Target sequence: MGRKDRPIERPGVQADPIYAAAVDRLKATLGIDRGMLLPWLHAVQAEFGYIDDRIVPVVADALNLSRADVHGVVTFYHDFRRQPA

Starting nanobody sequence: QVQLVESGGGLVQAGGSLRLSCAASERISSFAVMGWFRQAPGKEREFVAAILWKFGITDYADSVKGRFTISRDNNKNTISLQMNSLKPEDTAVYYCAAKNDTIGPRDPGYYEHWGQGTQVTVSS

A model of the two together, with the target as the first chain:
């Protein structure tokens, strides 16, 4: 029934299972320190070929960053690709 | 009005070092990106370095990578450009710039605020 305990709930942060699995692996291999954001984004791009907008919320949640923070880094650094080739 | 003021320019021999500073009239933490550009006589203004303020993430033009270091000092409300191993090709007026978003940090057309510039001259 109405069963959410109402912590900080973000409606629509439902990730494709592939992205959720990738993020879980990155937590284990790279850790969740905010200073690891660039290594995380490089790893995402290495695995998927680009940084899909749909993974941004999942990365943000994992690192306790806002979506805007993660997006800002993706758009700042010209090496990151936001579309498939 | 946002004001940016560069300092630290001058004359130096090739192989020497200089450190430029840029002071802002407002908190530099209110900008997303700050950068350094330079313009030699008869050339267009070109990108040198940029810093994404919140994370301290930096980007450099290939011609200066490994020689120049952009940094921030929140206590003094400044950014700096440490320039080592200077070459005559580095001779230019150096400009500090700031922008409110993260898009296009290498393009001078995306920067909203500019300093007046400081001359750097590298003699051979």
């Amino acid at each position: 029934m109405g069963r959410k305990d109402r912590p900080i709930e973000r409606p629509g942060v439902q990730a494709d299972p592939i992205y959720a699995a990738a993020v879980d692996r990155l937590k284990a291999t790279l850790g969740i320190d905010r200073g690891m954001l660039l290594p995380w984004l490089h790893a995402v791009q290495a695995e998927f070929g680009y940084i899909d907008d749909r993974i941004v919320p999942v990365v943000a949640d994992a690192l306790n960053l806002s979506r805007a923070d993660v997006h800002g880094v993706v758009t700042f650094y010209h090496d990151f690709r936001r579309q498939p080739a | 009005q946002v004001q940016l003021v560069e300092s630290g320019g001058g004359l130096v021999q090739a192989g020497g070092s200089l450190r430029l500073s840029c002071a802002a009239s407002e908190r530099i933490s209110s900008f997303a990106v700050m950068g350094w550009f330079r313009q030699a006589p008869g050339k267009e203004r070109e990108f040198v370095a940029a810093i994404l303020w919140k994370f301290g993430i930096t980007d450099y033009a290939d011609s200066v990578k490994g020689r120049f270091t952009i940094s921030r000092d929140n206590n003094k409300n400044t950014i700096s450009l440490q320039m080592n191993s200077l070459k005559p090709e580095d001779t230019a007026v150096y400009y500090c710039a700031a922008k409110n978003d993260t898009i296009g940090p290498r393009d001078p057309g995306y920067y909203e605020h500019w300093g007046q510039g400081t001359q750097v001259t590298v003699s051979s």

The target is NAD(P)H-dependent oxidoreductase subunit E from Brevundimonas sp., possibly just one domain of it. Its site combines helix residues L37, L38, D69, G72, V73, T75 and F76 with loop residues R34, L65, Y77, H78 and R82. The nanobody approaches mainly through CDR2 (here positions 50–59) and CDR3 (102–106), helped by V33 in CDR1. Numbering is sequential along each chain.

All structures and binding effects here are computed, and only experiments could confirm them. Every mutation is in the binder, and each mutant is compared with the parent sequence, the best design up to that point.

## Mutant 1

Binder K54 forms a salt bridge with target D69, I57 touches target L38, V73, F76 and Y77, and P105 rests on target F76. What does K54R/I57Y/P105V do to affinity?

Nothing meaningful; predicted affinity holds steady, and the parent stays. R54 keeps the bridge but sits near the target's similarly charged R34. Y57 loses target F76, while V105 retains it. Small gains and losses may cancel.

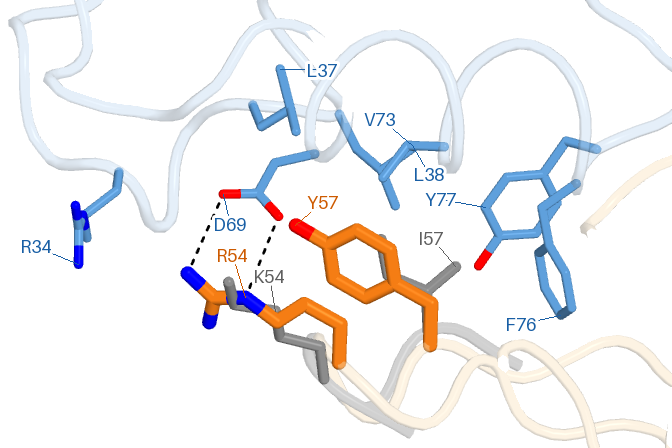
I57Y and K54R near target R34, D69 and Y77, with old side chains gray, new ones orange and target residues blue. These views use one predicted model apiece and draw its polar contacts as dashes; the text goes by what most predictions agree on, which may be fewer bonds.

## Mutant 2

Binder L52 lies against target V73 and F76. How does L52T look for binding?

Very poor; predicted binding deteriorates sharply. The mutant cannot be placed reliably on the target. Threonine is shorter and more polar, and probably leaves this hydrophobic patch poorly covered.

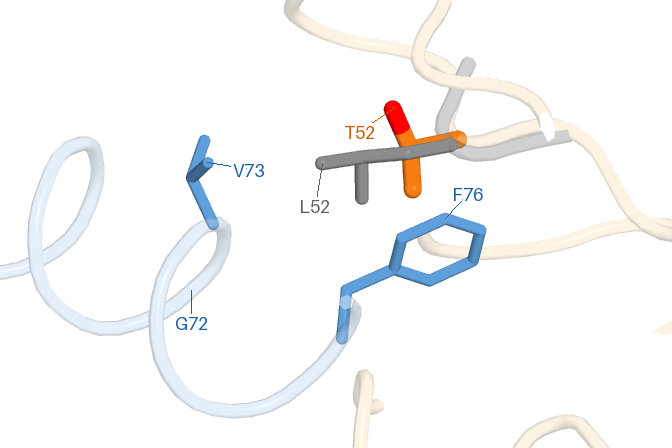
L52T overlaid on the parent's pose, beside target V73 and F76.

## Mutant 3

Would L52W, putting a large aromatic where leucine meets target V73 and F76, be a step backward?

Yes, modelled binding worsens greatly, and no dependable pose emerges. Tryptophan is hydrophobic but probably too bulky. Together with L52T, this suggests a space closely fitted to leucine.

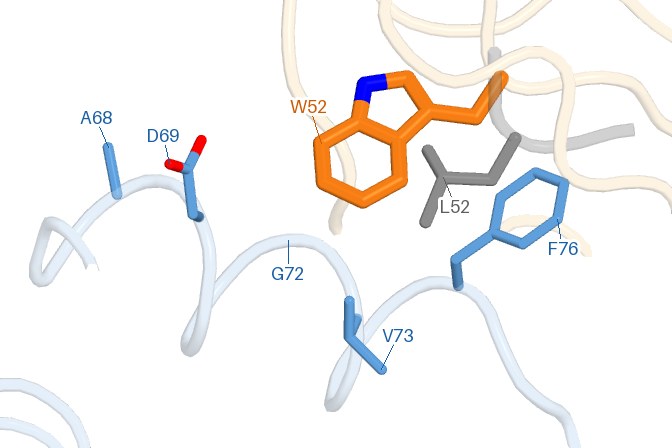
L52W with target D69, G72, V73 and F76.

## Mutant 4

Binder V33 touches target F76, L52 touches V73 and F76, and F55 spans the target's L37, L65, D69 and V73. What does V33L/L52N/F55P do to affinity?

It lowers predicted affinity drastically, leaving the binding geometry uncertain. Polar asparagine at 52 could be enough, though proline may also distort CDR2 and the larger L33 may crowd its neighbours.

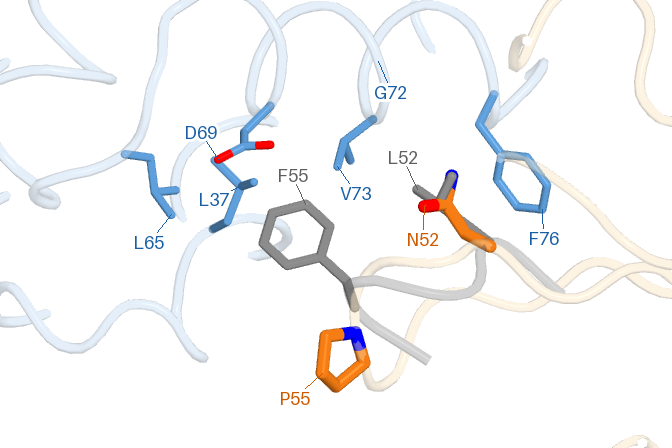
F55P and L52N overlaid on the parent's pose, near target L37, L65 and V73.

## Mutant 5

Binder F55 covers target L37, L65 and V73, alongside D69. How does F55D look for binding?

Very unfavorable in the prediction, which finds no convincing placement. Aspartate removes a broad nonpolar surface and brings a negative charge toward target D69; both probably hurt.

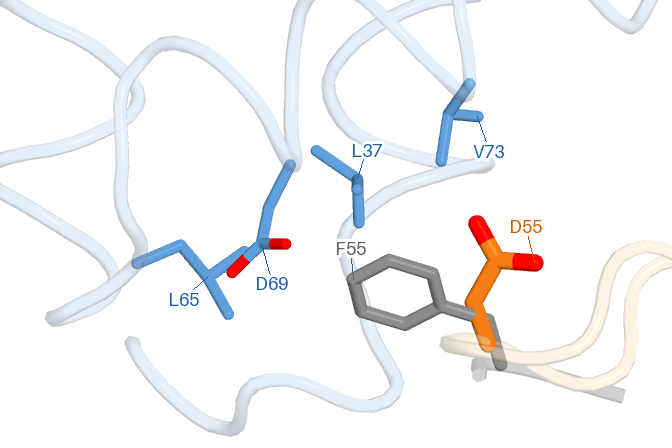
F55D overlaid on the parent's pose, near target L37, L65 and D69.

## Mutant 6

Binder L52 and D59 both touch target F76, while K54 pairs with target D69. Would L52Y/K54Y/D59F be a step backward?

Yes, a long one in computed binding, with no trustworthy pose. Tyrosine at 54 cannot form the salt bridge, and at 52 it may be too large, as tryptophan seems to be. The effect of D59F cannot be separated.

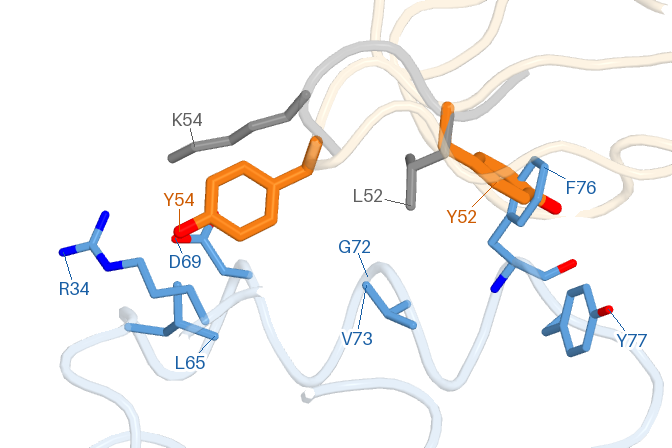
L52Y and K54Y overlaid on the parent's pose, near target D69, V73 and F76.

## Mutant 7

Binder L52 contacts target V73 and F76, whereas W53 and G104 have no lasting contacts. What does L52D/W53I/G104N do to affinity?

Predicted affinity falls steeply, and the complex is poorly defined. L52D is the main suspect, since burying a charge against nonpolar side chains is costly.

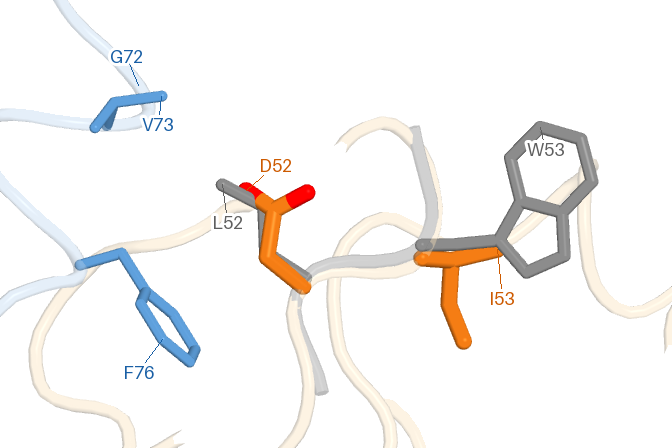
L52D and W53I with target G72, V73 and F76.

## Mutant 8

Beside binder L52 on the V73/F76 patch, T102 touches target G72 and F76 and hydrogen-bonds to target T75 and the G72 backbone. Binder R106 grazes target H78. How does L52V/T102V/R106K look for binding?

Very poor in the model, with no reliable arrangement. The mutations look conservative, but valine has less reach than leucine and lacks threonine's hydroxyl. Either loss could matter.

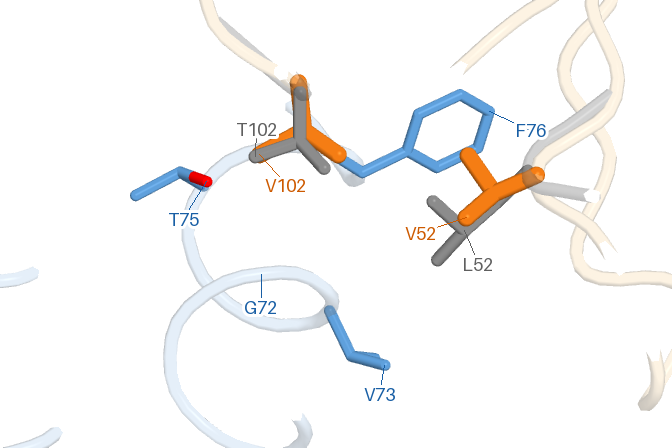
T102V and L52V overlaid on the parent's pose, near target G72, T75 and F76.

## Mutant 9

Binder K54 pairs with target D69, F55 covers the target's L37/L65/V73 patch, and I103 only brushes target T75. Would K54R/F55M/I103E be a step backward?

No, a step forward in predicted binding, and this becomes the parent sequence. E103 gains a salt bridge with target R82, and R54 keeps the one with D69. M55 holds target L65, D69 and V73 but releases L37. Binder T102 loses its F76 contact and its bond to the G72 backbone. The new charge pair plausibly outweighs these losses, though no mutant isolates it.

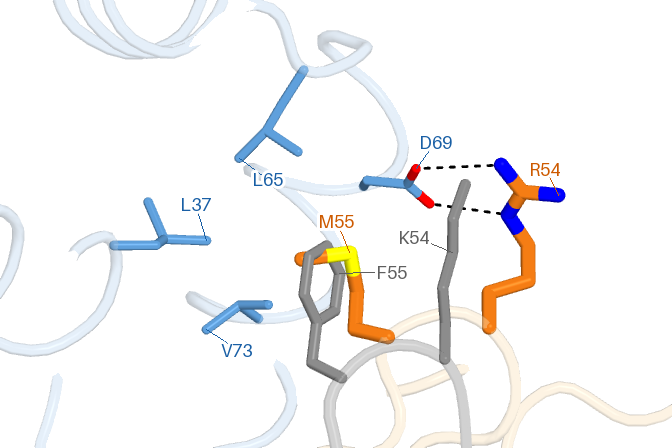
F55M and K54R with target L37, L65, D69 and V73.

## Mutant 10

Binder A50 and D59 touch target F76, and T102 lies on target G72 while hydrogen-bonding to T75. What does A50G/D59E/T102A do to affinity?

It lowers predicted affinity. E59 reaches further, adding target Y77 and H78, but G50 hardly reaches F76, and A102 keeps G72 without the bond to T75. The lost methyl and hydroxyl probably count for more than the added reach.

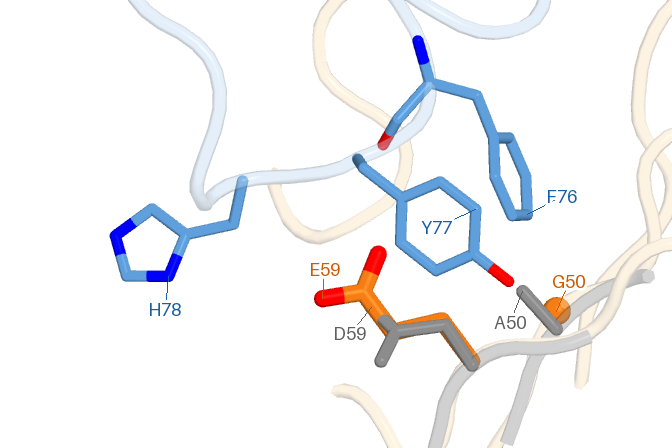
D59E and A50G with target F76, Y77 and H78.

## Mutant 11

Binder M55 touches target L65, D69 and V73, I57 touches target L38, V73 and F76, and P105 also meets F76. How does M55I/I57F/P105Y look for binding?

Much worse by computation, and the pose is unresolved. Branched isoleucine may fit badly at 55, or the added rings may crowd target F76; this mutant alone cannot distinguish them.

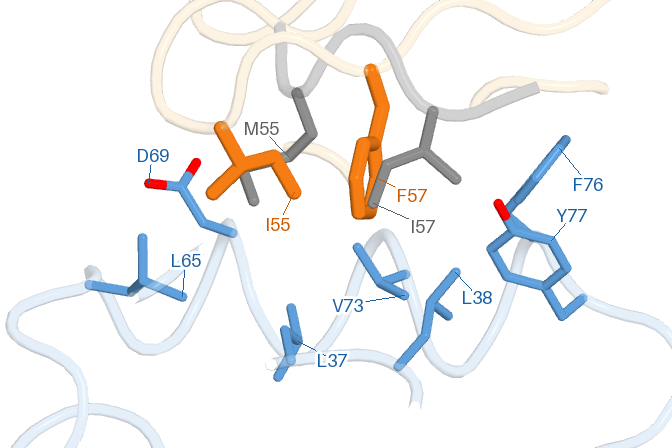
M55I and I57F with target L38, L65, V73 and F76.

## Mutant 12

Binder I57 sits against target L38, V73 and F76. Would I57F alone be a step backward?

No, predicted binding improves, and F57 is carried forward. It keeps target L38 and V73 and trades F76 for Y77, suggesting that a flat ring fills this spot better. Mutant 11's trouble therefore probably involves M55I or P105Y.

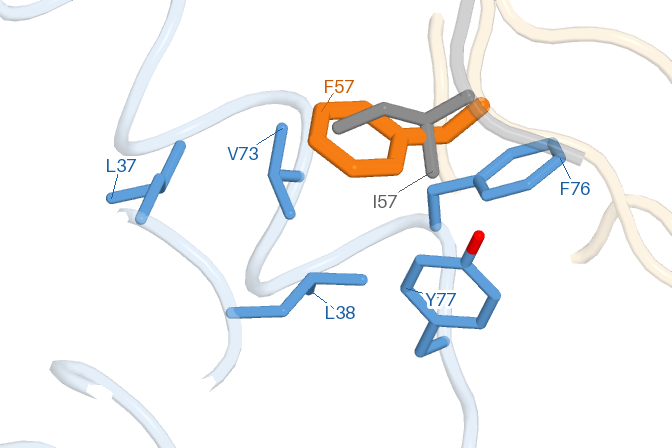
I57F with target L38, V73, F76 and Y77.

## Mutant 13

Binder V33 contacts target F76, I51 skims it, and T102 hydrogen-bonds to target T75. What does V33S/I51M/T102V do to affinity?

Expected affinity drops heavily, with no credible pose. Serine offers target F76 less nonpolar cover and valine cannot make the hydrogen bond, but the blame cannot be apportioned.

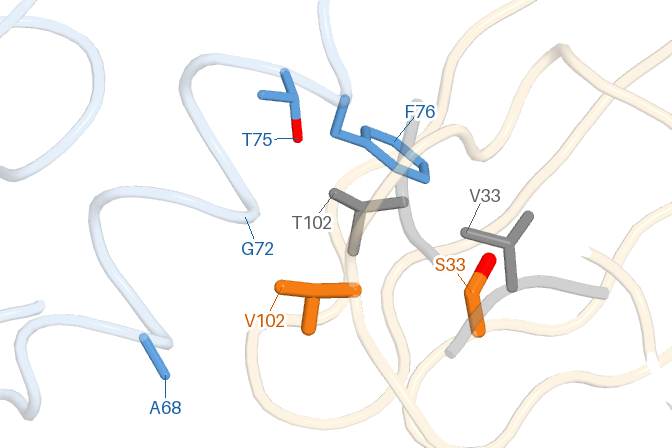
T102V and V33S with target G72, T75 and F76.

## Mutant 14

Binder I51 is at the fringe of target F76, L52 lies on V73 and F76, and F57 meets the target's L38, V73 and Y77. How does I51L/L52Y/F57G look for binding?

Very poor; modelled binding weakens markedly and the placement is doubtful. Glycine removes the helpful ring at 57, while tyrosine probably overfills position 52.

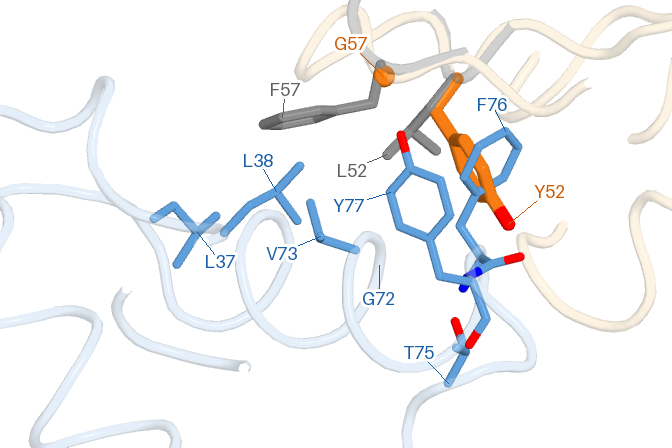
F57G and L52Y overlaid on the parent's pose, near target L38, V73 and Y77.

## Mutant 15

Binder L52 and P105 flank target F76, and F57 lies against target L38, V73 and Y77. Would L52I/F57P/P105D be a step backward?

Yes, predicted binding worsens severely, without a well-defined complex. Proline replaces the aromatic ring, aspartate brings charge toward target F76, and isoleucine branches differently from leucine. Any of these could contribute.

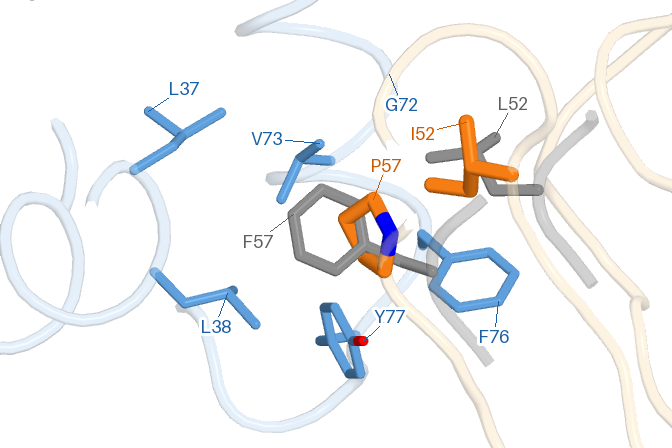
F57P and L52I with target L38, V73, F76 and Y77.

## Mutant 16

Binder T58 hydrogen-bonds through its backbone to target Y77, T102 bonds to target T75, and E103 pairs with target R82. What does T58I/T102S/E103D do to affinity?

It reduces computed affinity. Yet all these interactions survive, S102 adds a bond to the target's G72 backbone, and binder F57 gains target F76. The contacts do not explain the decline.

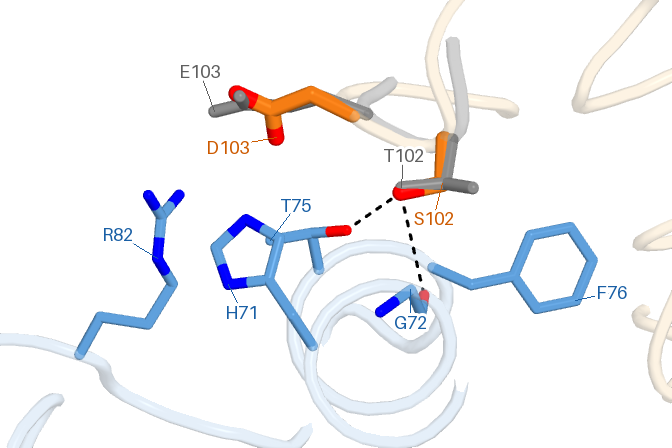
T102S and E103D with target G72, T75 and R82.

## Mutant 17

Binder G104 makes only glancing contact with target T75. How does G104N look for binding?

Unremarkable, with predicted binding essentially unchanged, so the parent stays. N104 is just as peripheral, although binder E103 now leans on target T75. There seems to be room for a side chain here, but little for it to do.

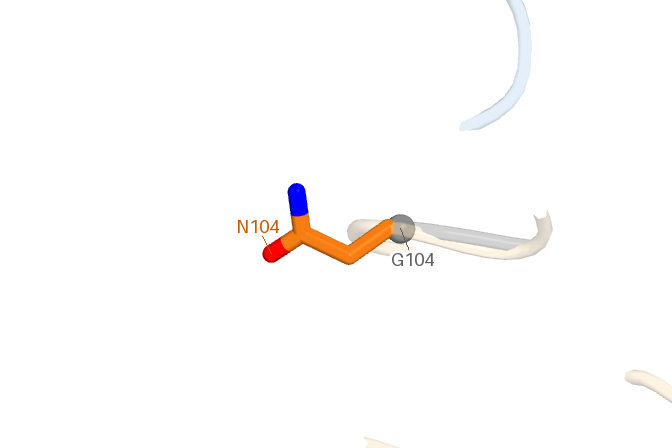
G104N, with no target residue near enough to draw.

## Mutant 18

Binder W53 has no stable contact, F57 touches target L38, V73 and Y77, and G104 grazes target T75. Would W53I/F57Y/G104N be a step backward?

No, modelled binding strengthens, and this becomes the parent sequence. Y57 keeps the same partners, I53 stays clear of the target, and N104 remains peripheral. Binder R54 now rests against target D69, and E103 against T75. G104N does little alone, so W53I, F57Y or the combination probably helps, perhaps by adjusting the loops.

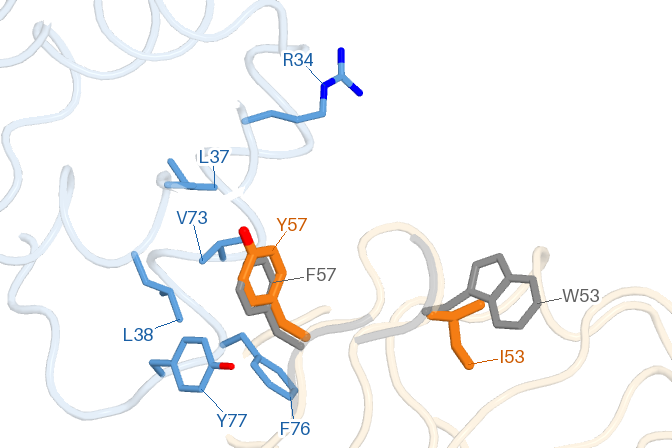
F57Y and W53I with target L38, V73 and Y77.

## Mutant 19

Binder T58 bonds through its backbone to target Y77, E103 pairs with target R82, and R106 brushes target H78. What does T58W/E103R/R106N do to affinity?

It lowers predicted affinity, so the parent stays. W58 keeps the backbone bond and N106 has no lasting contact. R103 still touches target T75 but loses the salt bridge, the likeliest cause. Elsewhere, binder M55 regains target V73 and T102 its bond to G72, while R54 sits less snugly against target D69.

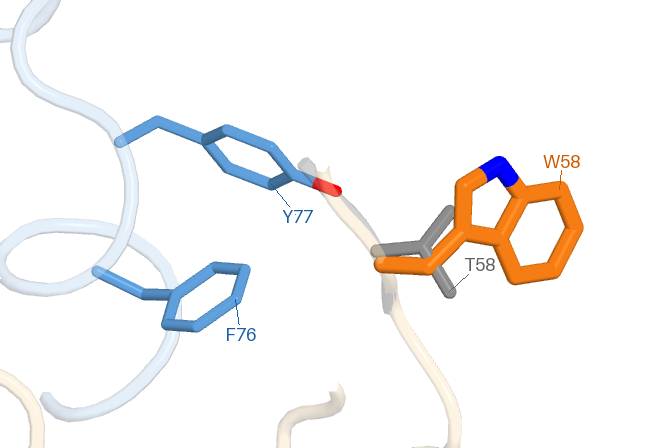
T58W with target F76 and Y77.

## What the predictions favor

The best design is mutant 18, which carries W53I/K54R/F55M/I57Y/I103E/G104N relative to the start. Its predicted binding is far better than the starting nanobody's, and its modelled interface is moderately confident.

Final sequence: QVQLVESGGGLVQAGGSLRLSCAASERISSFAVMGWFRQAPGKEREFVAAILIRMGYTDYADSVKGRFTISRDNNKNTISLQMNSLKPEDTAVYYCAAKNDTENPRDPGYYEHWGQGTQVTVSS

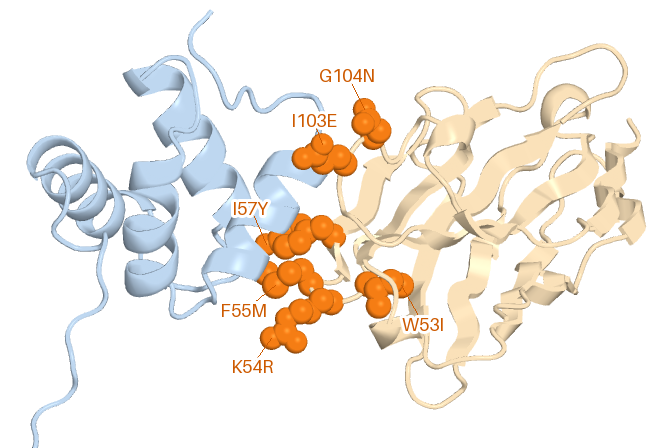
The final complex, with target pale blue, binder pale orange and side chains that differ from the start as orange spheres.

The predictions favor a closely fitted hydrophobic center. Binder V33, A50, L52, D59 and P105 surround target F76, with L52 also covering V73. Leucine looks especially important: every mutant that replaces it fares far worse, although only threonine and tryptophan are tested alone. Nearby, binder position 55 suits methionine or phenylalanine against target L65, and position 57 suits an aromatic ring against target L38, V73 and Y77.

Around that center, the models favor complementary polar groups: arginine or lysine at binder position 54 for target D69, glutamate at 103 for target R82, and threonine at 102 for target T75. These preferences come from combined mutations and are less certain. Binder position 58 reaches target Y77 through its backbone, while 53 and 104 make little direct contact.

The predictions argue against resizing binder L52, putting aspartate at 55, stripping the ring from 57, removing the hydroxyl at 102 or reversing the charge at 103.